Sequence edits in a minibinder against RadC

The target is the bacterial DNA repair protein RadC.

Target sequence: MAAVPAHERPRERLLARGAEALSERELLALVLRNGALGQSALDLAAELLADYGCLAALAAARPEELAVKRGIGDAKAAALVAAFQLGGRVRGGNDNAVLRSAEDVADVARGELAGLRRERLLVLVCDSANRLRRSVVVSEGSIDRSLVPVREILNAVLRHDGRAFALAHNHPSGDPSPSDVDRLATNDIAAAAKVVGLRFLDHIVIAGDRWDRVPN

Starting binder sequence: SEEALDLFFDILASVLGRDDSEEVRRAYRETYRELRGSEEFRGLNSGEKFRRIYRAFRRRLAAQ

Predicted starting complex, target first:
Amino acid sequence: MAAVPAHERPRERLLARGAEALSERELLALVLRNGALGQSALDLAAELLADYGCLAALAAARPEELAVKRGIGDAKAAALVAAFQLGGRVRGGNDNAVLRSAEDVADVARGELAGLRRERLLVLVCDSANRLRRSVVVSEGSIDRSLVPVREILNAVLRHDGRAFALAHNHPSGDPSPSDVDRLATNDIAAAAKVVGLRFLDHIVIAGDRWDRVPN
Amino acid sequence: SEEALDLFFDILASVLGRDDSEEVRRAYRETYRELRGSEEFRGLNSGEKFRRIYRAFRRRLAAQ
């Protein structure tokens, strides 16, 4: 950091040009503050993104998992988790929606999935009272090939200390009808959730303002 | 059941960021072996057993 001109440093760039001008790597470097073990904060940020594959996956990491990464430790892990938690609370406000029905799931999911041109899978992580705690994007795929990865879904729920969850994905086509693949995947998820003691609530397909429930 | 324990391991190793290795599997088996001898543990439902195994396995791996 000391060898980088001041106007090129992430902090100075943010103050001069706004946060929108910074890459994910640069934003993460600001959260990490300093480098470690001969690596700059930018280097550490790049390694974290590479290890997790994307920012969403990194945001799902637990502090214990992050703290054992080379150069991270407890302080940097806490900073990362806190930053993602704060961002989540801003988007969700103080409303801990309770998911009592398929319609409740659809209402939450519509805000995140409506209008997307590509298929995405969302896991809505809930506590034991079905109160929404976090929305996690688990996968992206082509239209009509939404194979729901059992392990990634359960990992998302467990990583955020969930006790219940719902699934939602979108059909950019505008047709909310579940495919046979959706039905089979939903059956697999429900069975796996039962084994590990997680409550599976529903799987919802979003298509603009329309939605449908995947039967299981 | 044996299938449930295999599923538990796959999930736990993934969540804890560990590769499927003989060392990690041995730690898992030792964790389960220690827990299953407890009458308290045997009385738990599957979900409670999973969470108890998760906590103990995490602690064992952290101690290594």

Every structure and outcome described here is a prediction, and none rests on a binding measurement.

Round 1 makes Leu7→Phe/Val15→Thr in the binder's first helix. The starting design has no reliable pose, so neither old residue has known contacts. The pair is predicted to stabilize the complex greatly and becomes the running best. Phe7 lies against the target's Ala192, Val195 and Val196, while Thr15 hydrogen-bonds to the target's Asn155 and makes a backbone hydrogen bond with Arg159. A ring on a nonpolar patch and a hydroxyl beside an amide both make chemical sense, but this round cannot divide the credit.

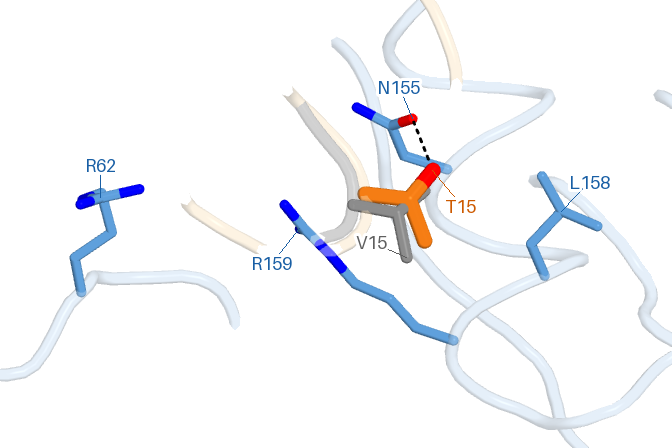
Val15→Thr near the target's Asn155, Leu158 and Arg159, with the old side chain gray, the new one orange and target residues blue. Only one of the repeated predictions is pictured each time, with dashes for its possible hydrogen bonds; the text follows the consensus of the predictions, so the two can differ.

Round 2 tries Tyr54→Trp in the binder's fourth helix, where the tyrosine grazes the target's Leu158. The calculation strongly disfavors the edit, and it is dropped. The variant has no dependable pose. The larger ring may be hard to accommodate, though so light a contact does little to explain the loss.

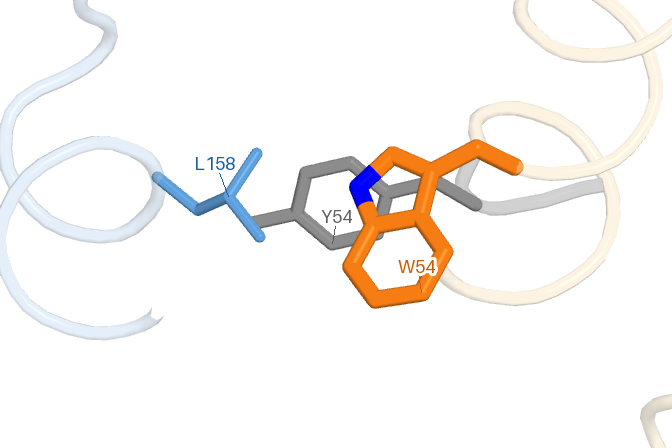
Tyr54→Trp beside the target's Leu158, with the variant laid onto the earlier design's pose.

Round 3 combines Phe50→Tyr/Tyr54→Arg. Phe50 rests on the target's Leu158 and Val196, and Tyr54 is at the edge of Leu158. The result is far inferior by the score, so the running best stands. No pose can be trusted. A hydroxyl among nonpolar side chains could be costly, as could an arginine near the target's own arginines.

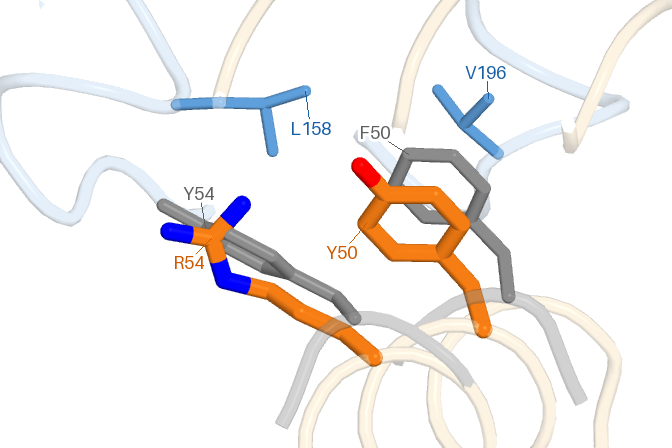
Phe50→Tyr/Tyr54→Arg with the target's Leu158 and Val196.

Round 4 tests Ile11→Val/Thr15→Val. Ile11 leans on the target's Arg151 and Leu154, and Thr15 bonds to Asn155 and Arg159. The pair is computed to be unfavorable and is not kept. Val11 reaches only Leu154. Val15 retains the backbone bond to Arg159 and sits against Asn155 and Leu158, but has no hydroxyl to offer the asparagine. Either loss could be responsible. The pose survives with valine back at 15, which suggests that Phe7 did much to establish it.

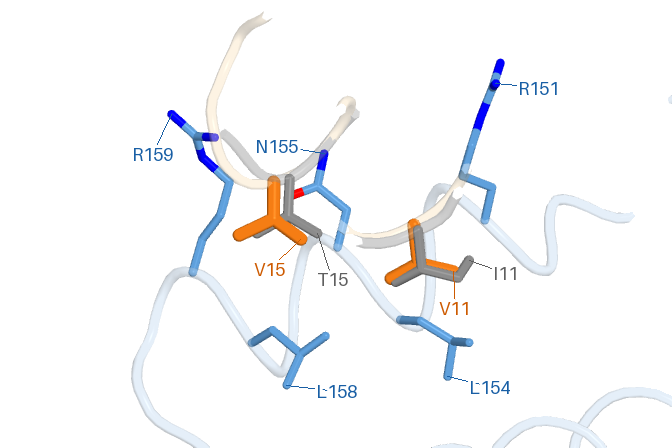
Ile11→Val/Thr15→Val with the target's Arg151, Leu154, Asn155, Leu158 and Arg159.

Round 5 introduces Thr15→Trp/Gly47→His. Thr15 has its bonds to the target's Asn155 and Arg159, while Gly47, in the fourth helix, brushes Val195, Val196 and Gly197. These edits are predicted to destabilize the complex severely and are discarded. The binder no longer docks convincingly. Both put a ring where a small residue approaches the target, so crowding at either site is plausible.

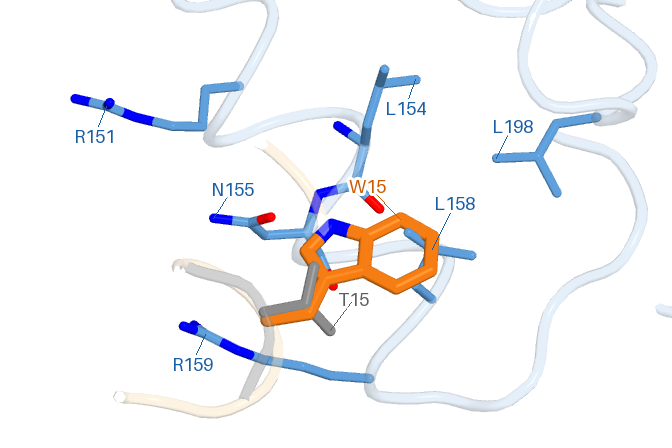
Thr15→Trp near the target's Asn155, Leu158 and Arg159, with the variant laid onto the earlier design's pose.

Round 6 makes Thr15→His/Gly47→Tyr, replacing the same hydrogen-bonding threonine and the glycine beside the target's Val195 to Gly197. This design is computed to be highly unfavorable and is set aside. Its placement is again uncertain. Histidine can form hydrogen bonds, but its shape may not suit the threonine's site, and tyrosine may prevent the close approach that glycine allows.

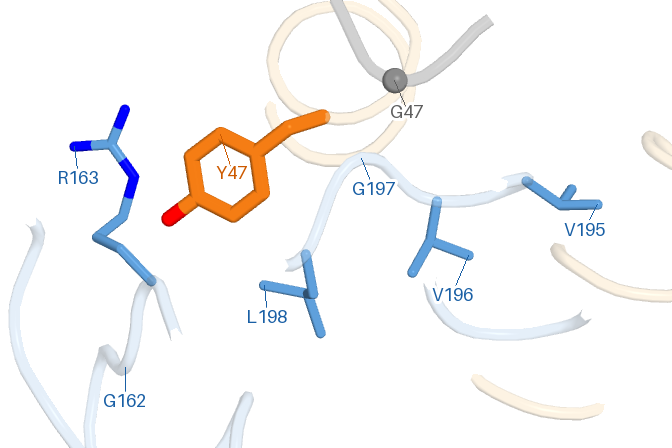
Gly47→Tyr with the target's Arg163, Val195, Val196 and Gly197.

Round 7 changes Phe7→Ile, at the ring covering the target's Ala192, Val195 and Val196. The variant is predicted to bind far more weakly, and Phe7 stays. This edit alone leaves no credible pose. Since isoleucine is also nonpolar, the patch probably needs the reach or flat face of a ring.

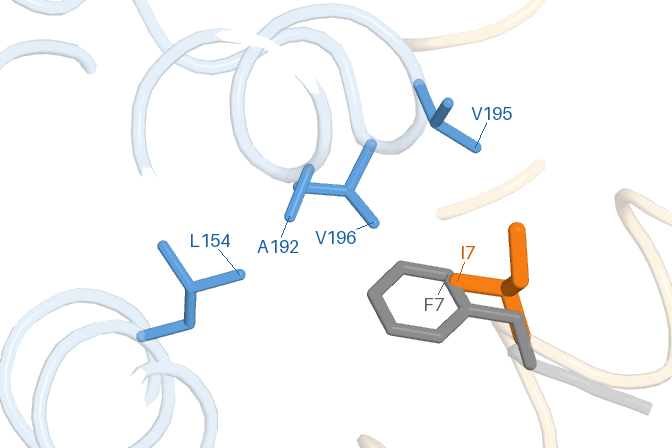
Phe7→Ile with the target's Leu154, Ala192, Val195 and Val196.

Round 8 pairs Phe7→Met/Arg51→Glu. Phe7 covers the same nonpolar patch, and the binder's Arg51 lies near the like-charged Arg163 of the target. The pair is strongly disfavored by the calculation and is not carried forward. No clear pose emerges. Glutamate should relieve the repulsion, but any benefit may be hidden by the loss of the ring, so the charge reversal cannot be judged separately.

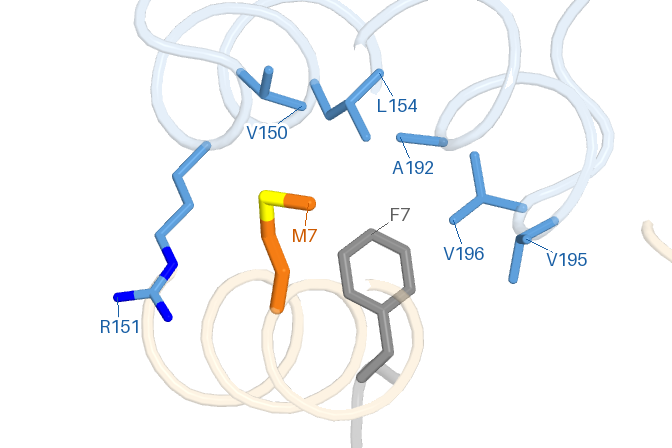
Phe7→Met with the target's Leu154, Ala192, Val195 and Val196.

Round 9 tries Phe7→Ile/Tyr54→Met, replacing the ring on the target's Ala192, Val195 and Val196 and the tyrosine that skims Leu158. By the score it is far inferior, and the running best is unchanged. The pose is unresolved. Ile7 has that effect by itself, so the round shows only that Met54 does not rescue it.

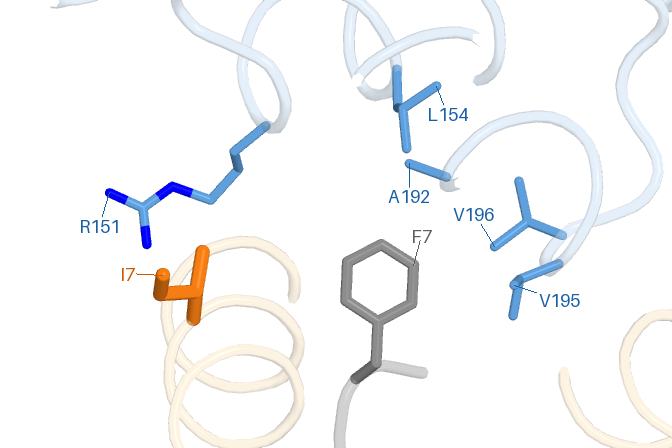
Phe7→Ile near the target's Ala192, Val195 and Val196, with the variant laid onto the earlier design's pose.

Round 10 makes Ser46→Ala in the fourth helix, where the serine hydrogen-bonds to the backbone of the target's Val195. The edit is predicted to destabilize the complex and is rejected. Ala46 only grazes Val195, and the binder's Phe7 loses contact with Ala192. The serine hydroxyl probably helps hold the binder in position over the nonpolar patch.

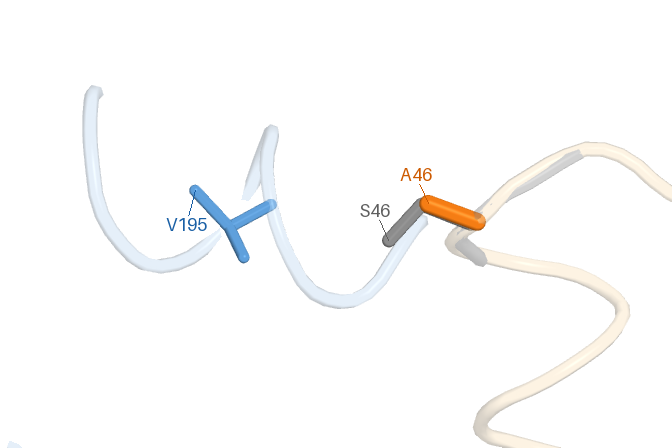
Ser46→Ala beside the target's Val195, with the old binder laid onto the new pose.

Round 11 tests Phe7→Tyr, adding a hydroxyl to the ring that contacts the target's Ala192, Val195 and Val196. Binding is predicted to be weaker, so phenylalanine is retained. Tyr7 keeps Ala192 and Val195 but loses Val196, and the binder's Ile11 comes away from Arg151. The ring seems enough to preserve a pose, unlike isoleucine, but its polar tip probably shifts the fit.

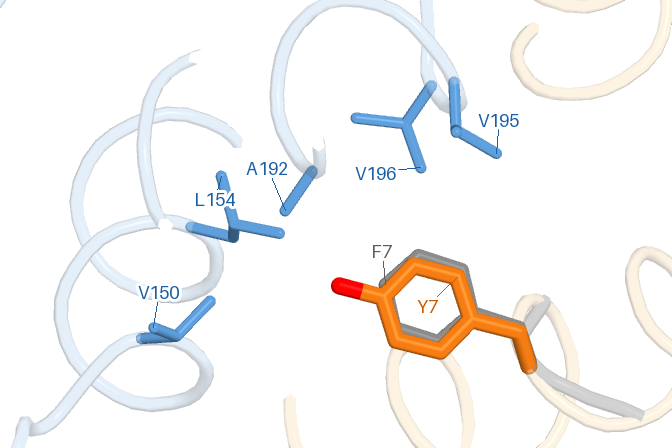
Phe7→Tyr near the target's Ala192, Val195 and Val196, with the old binder laid onto the new pose.

Round 12 combines Phe50→Thr/Tyr54→Arg. Phe50 is seated on the target's Leu158 and Val196, with Tyr54 lightly touching Leu158. The calculation disfavors the pair, and it is dropped. Thr50 hydrogen-bonds to the backbone of Val196, and Arg54 brushes Leu158 and Arg159. Elsewhere in the binder, Phe7 loses Val196, Phe8 loses Val195, and Thr15 trades its hydrogen bond to Asn155 for simple packing. The new bond apparently cannot make up for these losses. Round 3 also has Arg54, so in that background threonine at 50 is better tolerated than tyrosine, perhaps because it avoids crowding.

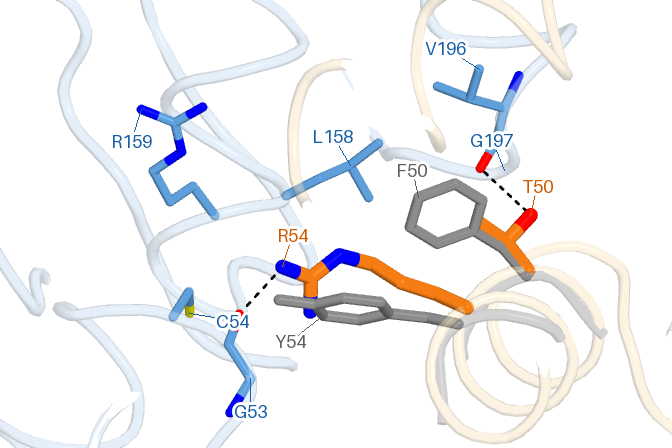
Phe50→Thr/Tyr54→Arg near the target's Leu158, Arg159 and Val196, with the old binder laid onto the new pose.

Round 13 introduces Ala4→Leu early in the first helix, where the alanine has no steady contact with the target. The edit is computed to be favorable and joins the running best. Leu4 just reaches the target's Val195, and the binder's Gly47 gains a backbone-to-backbone hydrogen bond with that same residue. The leucine may extend the nonpolar cover and help the fourth helix settle against the target.

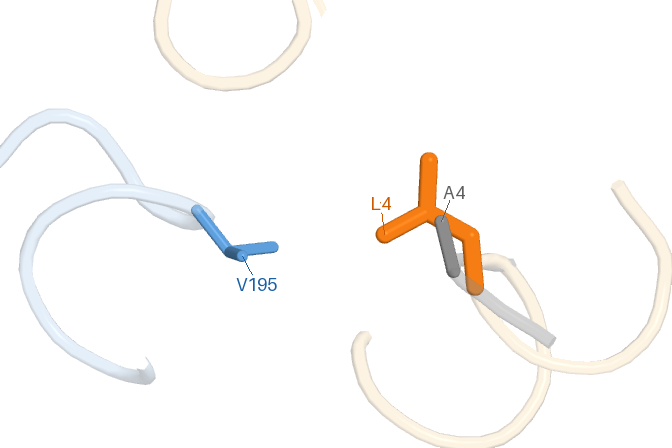
Ala4→Leu beside the target's Val195.

Round 14 makes Leu5→Ala/Ile53→Thr, in the first and fourth helices. Neither old residue steadily touches the target. The design is predicted to bind much more weakly and is discarded. It has no reliable pose, which interface contacts cannot explain. Shrinking two nonpolar side chains may loosen the binder's own fold.

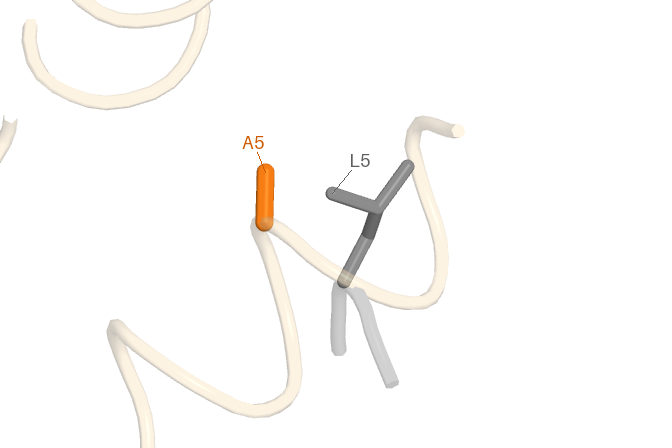
Leu5→Ala, with no target residue close enough to be drawn.

Round 15 tries Leu12→Ile/Arg33→Ala, in the first and second helices, at positions that also lack lasting target contacts. This pair is superior by the score and becomes the running best. Neither new residue engages the target, so the contacts leave the gain unexplained. An effect on the binder's fold or charge is possible, and it could come from either edit.

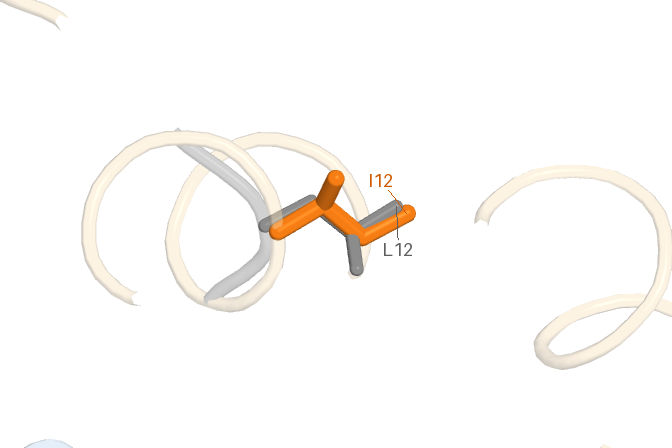
Leu12→Ile, with no target residue near enough to be drawn.

Round 16 tests Ser46→Ile/Gly47→Asp. Both old residues hydrogen-bond to the backbone of the target's Val195, the glycine through its own backbone. The pair is predicted to destabilize the complex greatly and is not kept. Both bonds vanish: Ile46 merely skims Val195, Asp47 presses on Gly197, and the binder's Phe7 loses Val196. The larger side chains probably hold the helix away from the target's backbone.

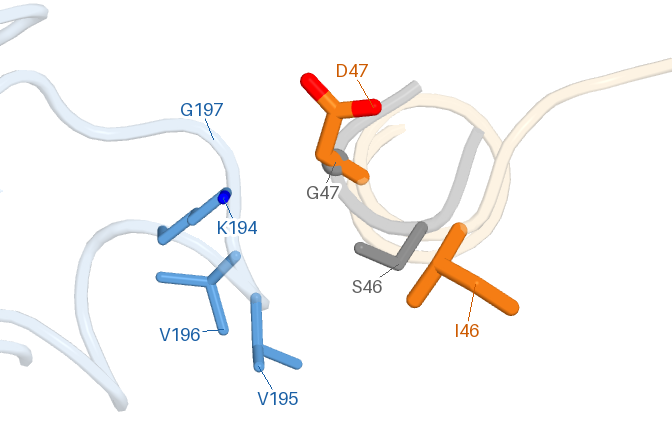
Ser46→Ile/Gly47→Asp with the target's Lys194, Val195, Val196 and Gly197.

The best design overall comes from round 15 and carries Ala4→Leu/Leu7→Phe/Leu12→Ile/Val15→Thr/Arg33→Ala. It is far superior to the start by the score, and its interface is predicted with confidence.

Final binder sequence: SEELLDFFFDIIASTLGRDDSEEVRRAYRETYAELRGSEEFRGLNSGEKFRRIYRAFRRRLAAQ

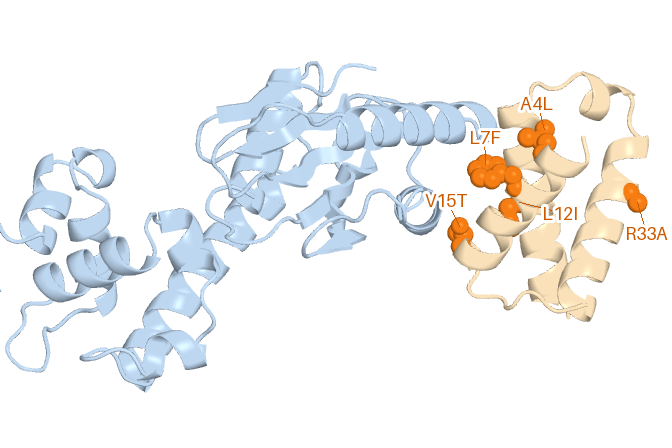
The whole final complex, with the target pale blue, the binder pale orange and the side chains that differ from the start as orange spheres.

The predictions favor a binder that covers the target's Leu154, Leu158, Val195 and Val196 with nonpolar side chains from its first and fourth helices. Phenylalanine at binder position 7 has the clearest support, outperforming both tyrosine and isoleucine. In the final model it lies on Val195 and Val196, with Phe8 on Val196, Ile11 on Arg151 and Leu154, and Phe50 on Leu158 and Val196. Leucine is preferred to alanine at position 4.

Around this patch, the favored designs keep small residues that hydrogen-bond. The binder's Ser46 and Gly47 engage the backbone of the target's Val195, while Ser14 and Thr15 bond to Asn155 and make backbone bonds with Arg159. The binder's Asp10 forms a salt bridge with the target's Arg151, though positions 8, 10 and 14 are never varied. The like-charge pairing of the binder's Arg51 with the target's Arg163 remains, and its cost is unknown.

The calculations argue against removing the ring at 7 or the hydroxyl at 46, and against tryptophan at 54. On the less direct evidence of paired edits, they also disfavor bulky side chains at 15 and 47, polar replacements for Phe50, and trimming Leu5 and Ile53 together, even though these two make no steady contact with the target.